Designing a minibinder against a bacterial heme oxygenase

The target is a bacterial heme oxygenase with the sequence MIRERIKTETTQNHHDVEAAGYSGQIMSGRLTVEEYKVLITVNLVLNKAFEKQWSTLPFELPKKLQLEQRRKTAALEKDAALLGLAVTGSNEIQFPVESYEAFMGTLYVFEGSTLGGAIIYKQLKQNPNLSALDEFHFYSCYGDQLGMMWKVFLDHLTQIEDTSQVDKAIASAKTTFDITKDAFTRMSQPAF

The starting minibinder is VSEEAVEFIDDLLDQMPGQRDEVERAVKEGSEEAERKLQELVDALQGETAEALKEYIEYLKENR

Co-folded model of the target and the binder:
């Protein structure tokens, strides 16, 4: 089944992104404003790049997937504005979206990250380094609908049963994790 | 205990493996300090996610 395979086969990729994305600092309440700026910058670049590709997909998506409700760019732009950030670089990034199953593998990474966001949101609100900020739009996305949005996504993902299609979805998820890791690595450098 | 709530929190904790380890350790220990840490996590979440985590913790206690 794709649900178990995608989780199991991307475990290392996910671990690498956590290490690059300040997971330890977030969860210990020690995340600095400069590190938070990197989080918002990376997520804005990646989500905006992915969402730009939605207008030119070479296939139709189910309306029940509620794709338009999954956009994060506007929330991230609000967070970036509160931090005084001017974010560029989205035009340089392309995610795997050439087929429905490739798209769903890419979307798995973005939608899965919203689950961790619920815990991150609380940690950000309580972090004394961030006490000057009173709004966190990206990490509070979906609000009370988080569970429903995840279930709707999983219901569509798990309809992919063909082995070659499952393999494509997993490959797309791995590529998407790797793009995310590389973005964190590049944008956390002092010259950035 | 709702099966859907357990599945949702299990997927959420997959995104936060360090947090999963802390929850499982706390349930196994069962001390006053462990229960306080579990309650702090529940209090950190809101709405349906907090309620789902409560159900998940109950599920773990029932299944060790």
């Amino acid at each position: 089944m794709i649900r178990e395979r995608i989780k199991t086969e991307t475990t290392q990729n996910h671990h690498d992104v956590e290490a690059a994305g300040y997971s330890g600092q977030i969860m210990s309440g020690r995340l600095t404003v400069e590190e938070y700026k990197v989080l918002i910058t990376v997520n804005l670049v990646l989500n905006k790049a992915f969402e730009k590709q939605w207008s030119t997909l070479p296939f139709e998506l189910p309306k029940k997937l509620q794709l338009e409700q999954r956009r994060k760019t506007a929330a991230l732009e609000k967070d970036a504005a509160l931090l005084g950030l001017a974010v560029t670089g989205s035009n340089e990034i392309q995610f795997p979206v050439e087929s429905y199953e490739a798209f769903m593998g890419t979307l798995y990474v973005f939608e899965g990250s919203t689950l961790g966001g619920a815990i991150i949101y609380k940690q950000l609100k309580q972090n004394p380094n961030l006490s000057a900020l009173d709004e966190f739009h990206f990490y509070s996305c979906y609000g009370d609908q988080l569970g429903m949005m995840w279930k709707v996504f999983l219901d569509h993902l798990t309809q992919i049963e063909d082995t070659s299609q499952v393999d494509k979805a997993i490959a797309s998820a791995k590529t998407t994790f790797d793009i995310t890791k590389d973005a964190f690595t590049r944008m956390s450098q002092p010259a950035f | 205990v709702s099966e859907e709530a357990v599945e949702f929190i299990d997927d959420l904790l997959d995104q936060m493996p360090g947090q999963r380890d802390e929850v499982e350790r706390a349930v196994k220990e069962g001390s006053e300090e462990a229960e306080r840490k579990l309650q702090e996590l529940v209090d950190a979440l809101q709405g349906e996610t907090a309620e789902a985590l409560k159900e998940y913790i109950e599920y773990l206690k029932e299944n060790r």

All structures and changes in binding here are predictions, not measurements.

Problem. In the binder's first helix, Glu7 forms a salt bridge with target Arg3, and Gln15 hydrogen-bonds to target His14 beside Gly112 and Leu115. Loop residue Leu45 rests on target Ala118 and Ile119. What do Glu7Lys, Gln15Asn and Leu45Ile do together?

Solution. Predicted affinity falls sharply, so the starting sequence remains the working design. Asn15 keeps a hydrogen bond to His14 but leaves Leu115, and Ile45 leaves Ala118. Lys7 puts a positive charge beside Arg3, so repulsion probably contributes.

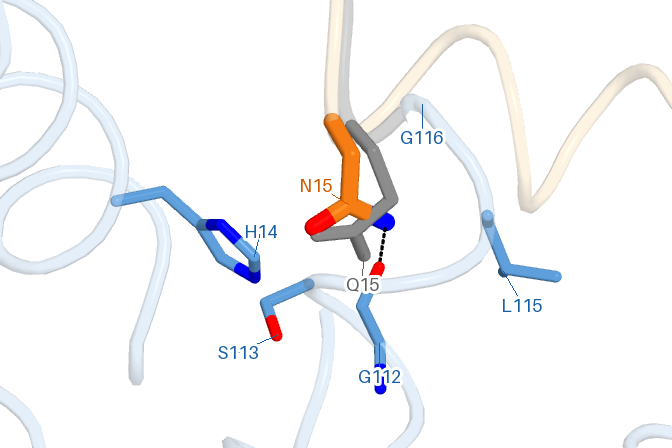
Gln15Asn near target His14, Gly112 and Leu115, with the old side chain gray, the new one orange and target residues blue. Each close-up shows one of several predicted models, with close polar atoms joined by dashes; the text counts only contacts that most of the models share.

Problem. Binder Leu12, also in the first helix, lies against the target's hydrophobic Leu115 and Ile119. How does Leu12Phe fare with Gln15Arg, at the position bonded to target His14?

Solution. The modelled interaction gets much weaker. Phe12 touches Ile119 but not Leu115, Arg15 lacks the hydrogen bond, and binder Met16 loses target Gly116. The rigid ring may fit poorly, though arginine could share the blame.

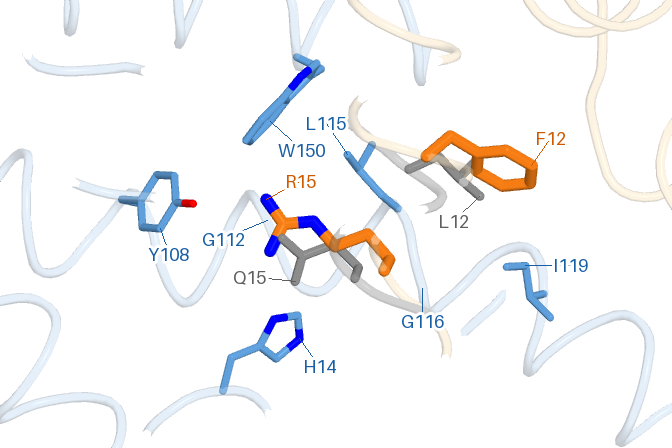
Gln15Arg and Leu12Phe near target His14, Leu115 and Ile119.

Problem. Besides Leu12 on its hydrophobic patch, the binder has Gln19 in its second helix, grazing target Met27 and Ile119, and loop residue Gln46, with no lasting contact. What follows from Leu12Val, Gln19Asp and Gln46Asn?

Solution. These mutations are predicted to weaken binding greatly. The binder cannot be placed reliably, so its contacts are unknown. Valine may be too short for the patch, and aspartate may dislike nonpolar neighbors.

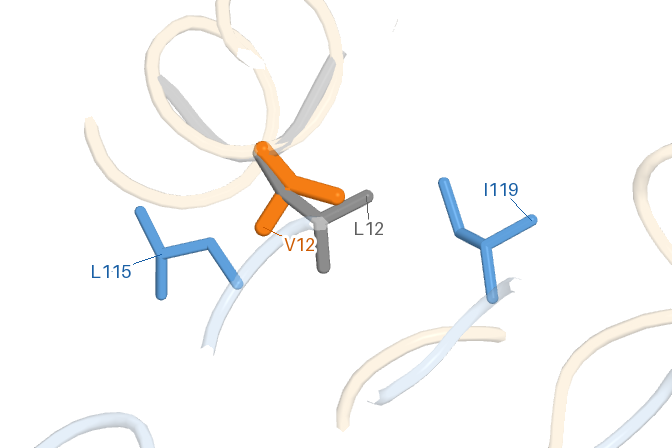
Leu12Val with target Leu115 and Ile119.

Problem. Binder Ala52 sits in the fourth helix without regular target contact. What happens when Ala52Pro accompanies Leu12Met, at the position touching target Leu115 and Ile119?

Solution. The predicted effect is strongly negative. Met12 keeps only Leu115, and binder Phe8 loses target Leu146. Pro52 makes no lasting contact, but proline disrupts helical hydrogen bonding and could disturb the binder's fold.

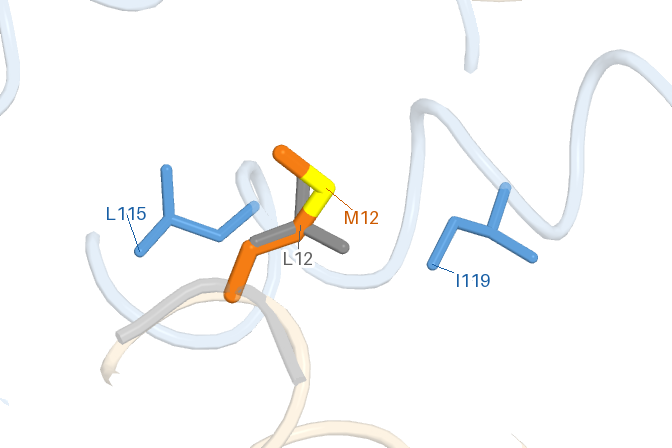
Leu12Met with target Leu115 and Ile119.

Problem. Consider again binder Glu7, paired with target Arg3, Leu12 on Leu115 and Ile119, and Gln19 near Met27. How do Glu7Gln, Leu12Ala and Gln19Met affect binding?

Solution. They are predicted to diminish it severely. Gln7 touches Arg3 and target Leu154 without a salt bridge, while Ala12 only brushes Leu115. Met19 settles against Met27 and binder Asp10 pairs with Arg3, but these gains apparently cannot replace the lost hydrophobic bulk and original charge pair.

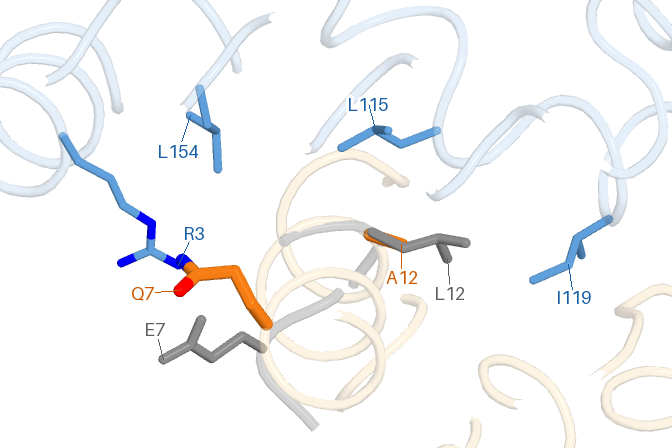
Glu7Gln and Leu12Ala near target Arg3, Leu115, Ile119 and Leu154.

Problem. Binder Asp11, in the first helix, forms a salt bridge with target Arg3 and a hydrogen bond with Trp150. Ala44, in the third helix, touches target Lys122. What comes of Asp11Asn with Ala44Glu?

Solution. Predicted affinity drops steeply, and no dependable arrangement of the complex emerges. Asparagine has aspartate's shape without its charge, so losing the salt bridge is a plausible cause, although Glu44 is not tested separately.

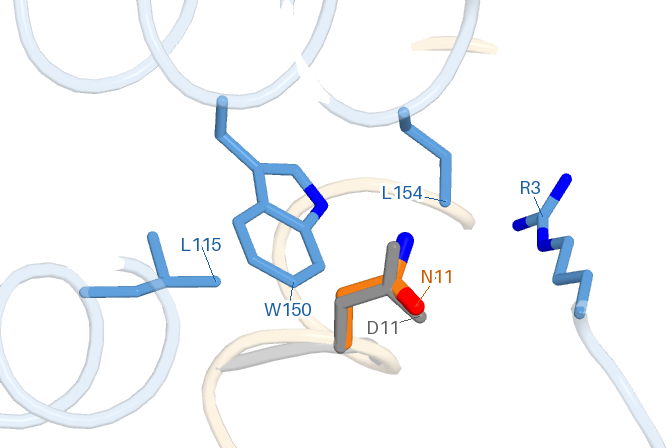
Asp11Asn near target Arg3 and Trp150.

Problem. Binder Pro17 begins the second helix against target Glu18, and Leu45 contacts target Ala118 and Ile119. What is the effect of Pro17Tyr with Leu45Ile?

Solution. The modelled interaction becomes far weaker, and the binder's position is uncertain. Tyrosine might crowd the surface or remove a useful backbone constraint. Ile45 also appears in the first step's large predicted loss, so it remains a suspect.

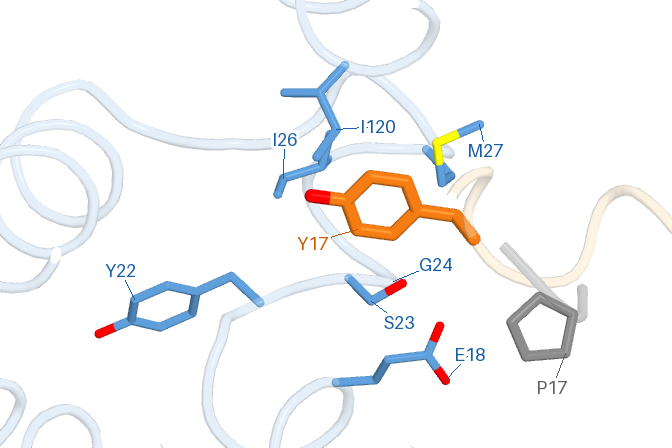
Pro17Tyr, overlaid on the working design's position, near target Glu18, Tyr22 and Met27.

Problem. In the first helix, binder Phe8 covers target Leu115, Leu146 and Gly147, and Leu12 shares Leu115 with it. How does the design respond to Phe8Met and Leu12Phe?

Solution. Binding is predicted to weaken drastically, with no trustworthy model of the contacts. Both positions stay hydrophobic, which suggests that shape matters too. A flat ring can lie close over a glycine, and moving the ring one helical turn may forfeit that fit.

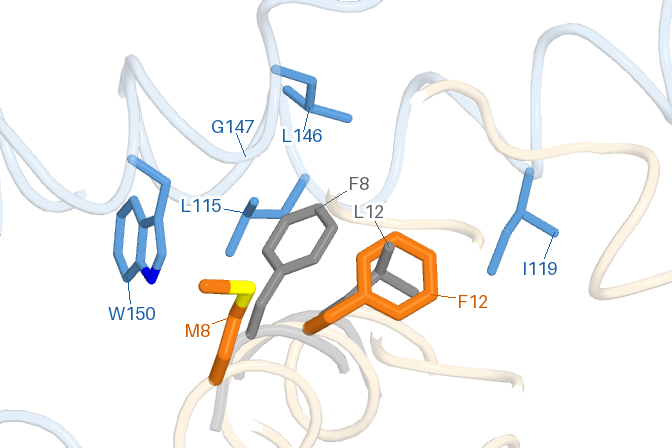
Phe8Met and Leu12Phe near target Leu115, Ile119, Leu146 and Gly147.

Problem. Binder Glu7 and Asp11 both pair with target Arg3, next to Leu12 on the hydrophobic patch. What do Glu7Ala, Asp11Glu and Leu12Ile bring?

Solution. The predicted effect is heavily negative, and the binder finds no reliable placement. Alanine removes a charge, glutamate lengthens the reach toward Arg3 and Trp150, and isoleucine branches nearer the backbone. Any of these could spoil the fit.

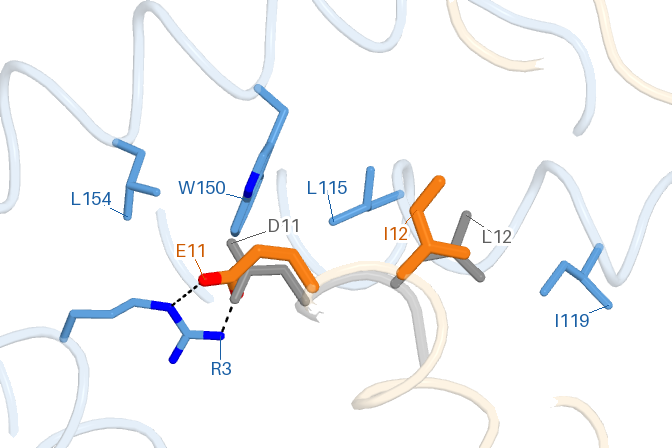
Asp11Glu and Leu12Ile near target Arg3, Trp150, Leu115 and Ile119.

Problem. Binder Asp43 lies in the third helix with no persistent target contact. What if Asp43Glu joins Leu12Met, at the position facing target Leu115 and Ile119?

Solution. The pair is predicted to boost binding, and both mutations enter the working design. Met12 now touches Leu115 and Ile119, and binder Gln19 settles on target Met27. Flexible methionine may mold to the patch. Glu43 stays off the interface but could steady its helix, since glutamate favors helices more than aspartate does. The contrast with the fourth step points to Pro52 as the trouble there, without showing which mutation helps here.

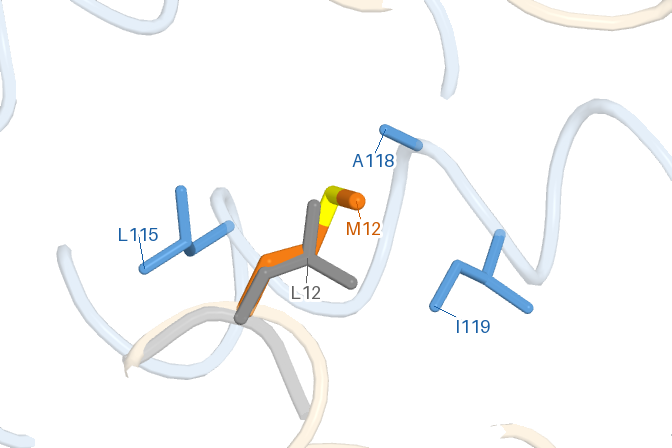
Leu12Met with target Leu115, Ala118 and Ile119.

Problem. Binder Ala44 touches target Lys122. In the following loop, Gln46 now grazes target Tyr121 and Asp144, and Gly47 grazes Asp144. What results from Ala44Asn, Gln46Phe and Gly47Ser?

Solution. Predicted affinity is essentially unchanged, and the mutations are not kept. Asn44 still touches Lys122, Phe46 spreads over target Tyr121, Ser140, Gly143 and Asp144, and Ser47 hydrogen-bonds to Asp144. The added contacts do not explain the flat result, though shedding water or straining the loop might offset them.

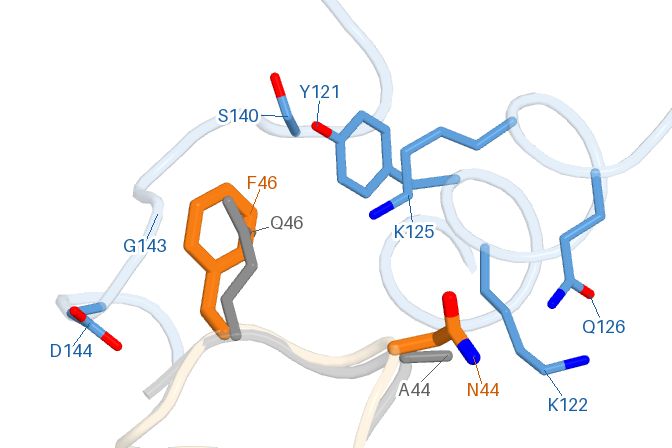
Gln46Phe and Ala44Asn near target Tyr121, Lys122 and Asp144.

Problem. Binder Phe8 lies over target Leu115, Leu146 and Gly147, while Glu48 in the fourth helix just reaches target Asp144. How do Phe8Val and Glu48Ser perform?

Solution. The modelled interaction weakens greatly, leaving the binder's placement in doubt. Because Glu48 makes so little contact, the missing ring is the likelier cause, in keeping with the earlier variant carrying Phe8Met.

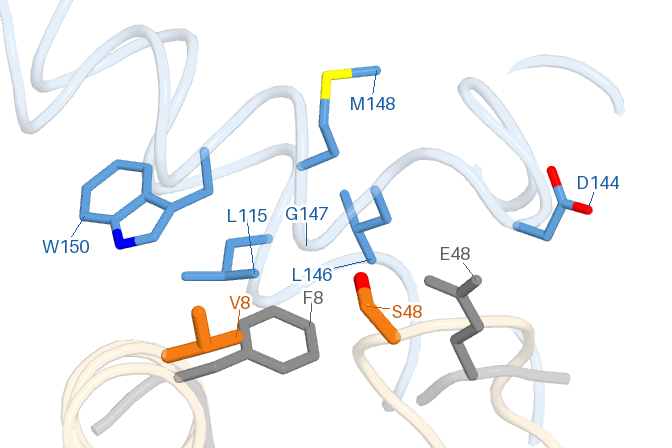
Phe8Val and Glu48Ser near target Leu115, Asp144, Leu146 and Gly147.

Problem. Binder Gln19 now rests on target Met27 and Ile119, and Ala44 on target Lys122. What do Gln19Val and Ala44Tyr change?

Solution. Predicted affinity falls a long way. Tyr44 keeps Lys122 and hydrogen-bonds to target Gln126, but Val19 loses Met27 and binder Leu41 loses Lys122. The bulky tyrosine may displace its helix, and valine may be too short or too poor a helix former.

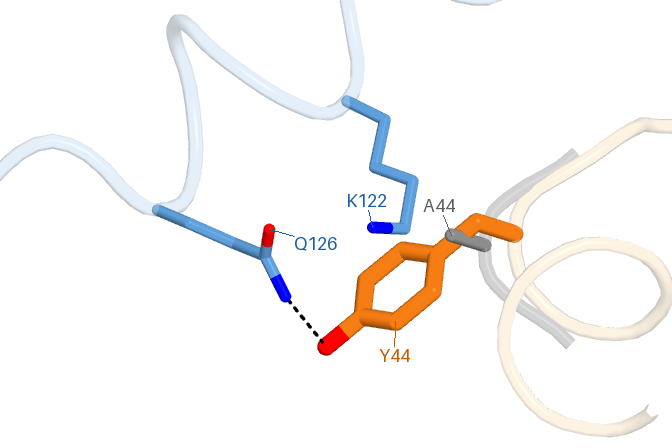
Ala44Tyr with target Lys122 and Gln126.

Problem. Binder Asp14, late in the first helix, forms a salt bridge with target Lys7, while Gln46 skims target Tyr121 and Asp144. What happens with Asp14Ala and Gln46Glu?

Solution. They are predicted to diminish binding. Ala14 still touches Lys7, and binder Asp10 takes over the salt bridge. Glu46 brings a negative charge close to Asp144, making repulsion the more likely cause.

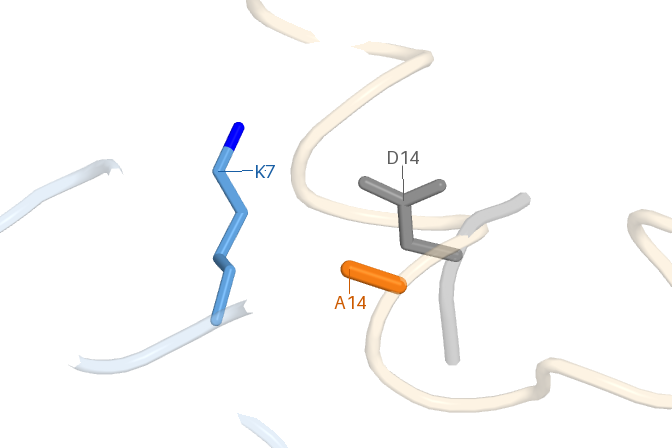
Asp14Ala with target Lys7.

Problem. Binder Asp14 pairs with target Lys7, Gln15 hydrogen-bonds to target His14 beside Gly112 and Leu115, and Gly18 in the second helix has no stable contact. What do Asp14Ser, Gln15Phe and Gly18Ser do?

Solution. They are predicted to strengthen binding, and all join the working design. Phe15 nestles among target His14, Tyr108, Val109, Gly112, Ser113 and Phe177. Ser14 makes a backbone hydrogen bond with His14, Ser18 hydrogen-bonds to target Glu18, and binder Asp10 again pairs with Lys7, although binder Met16 and Gln19 lose target Met27. Filling a largely nonpolar pocket that glutamine, asparagine and arginine do not fully occupy is a plausible reason, but the serines may contribute too.

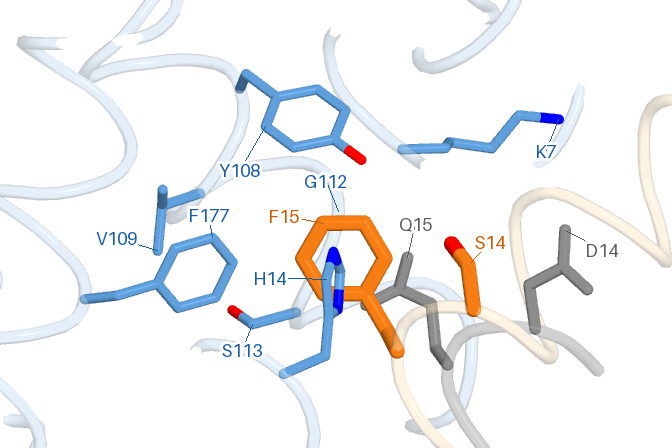
Gln15Phe and Asp14Ser near target Lys7, His14, Tyr108, Val109 and Phe177.

The best design carries Leu12Met, Asp14Ser, Gln15Phe, Gly18Ser and Asp43Glu. Its interface is modelled with confidence, and it is predicted to bind more strongly than the starting design. Its sequence is VSEEAVEFIDDMLSFMPSQRDEVERAVKEGSEEAERKLQELVEALQGETAEALKEYIEYLKENR

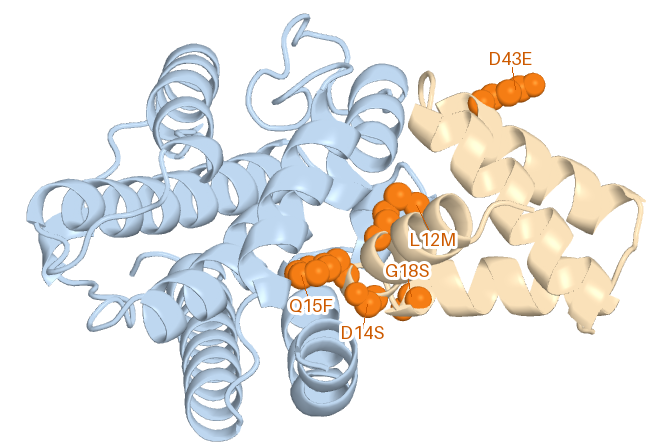
The final complex, with the target pale blue, the binder pale orange and the side chains that differ from the start as orange spheres.

For this target, the predictions favor a binder whose first helix presents well-fitted hydrophobic side chains. These are phenylalanine at position 8 over target Leu115, Gly147 and Trp150, methionine or leucine at 12 against Leu115 and Ile119, and phenylalanine at 15 in the pocket by Tyr108 and Phe177. Binder Met16, Leu41 and Leu45 also cover target Ile119.

Alongside, the predictions favor acidic binder residues at 7, 10 and 11 facing target Arg3 and Lys7, with Asp11 also bonding to Trp150. Position 14 can give up its charge, and binder Pro17 and Ser18 suit the surface around target Glu18.

Since every mutation is tested in combination, the warnings are inferences. The predictions argue against losing the ring at binder position 8, against small, beta-branched or aromatic residues at 12, and against proline inside the fourth helix. They also discourage a positive charge near target Arg3 or a negative one near Asp144, and extra contacts from binder positions 44 to 47 bring no predicted gain in the combinations tried.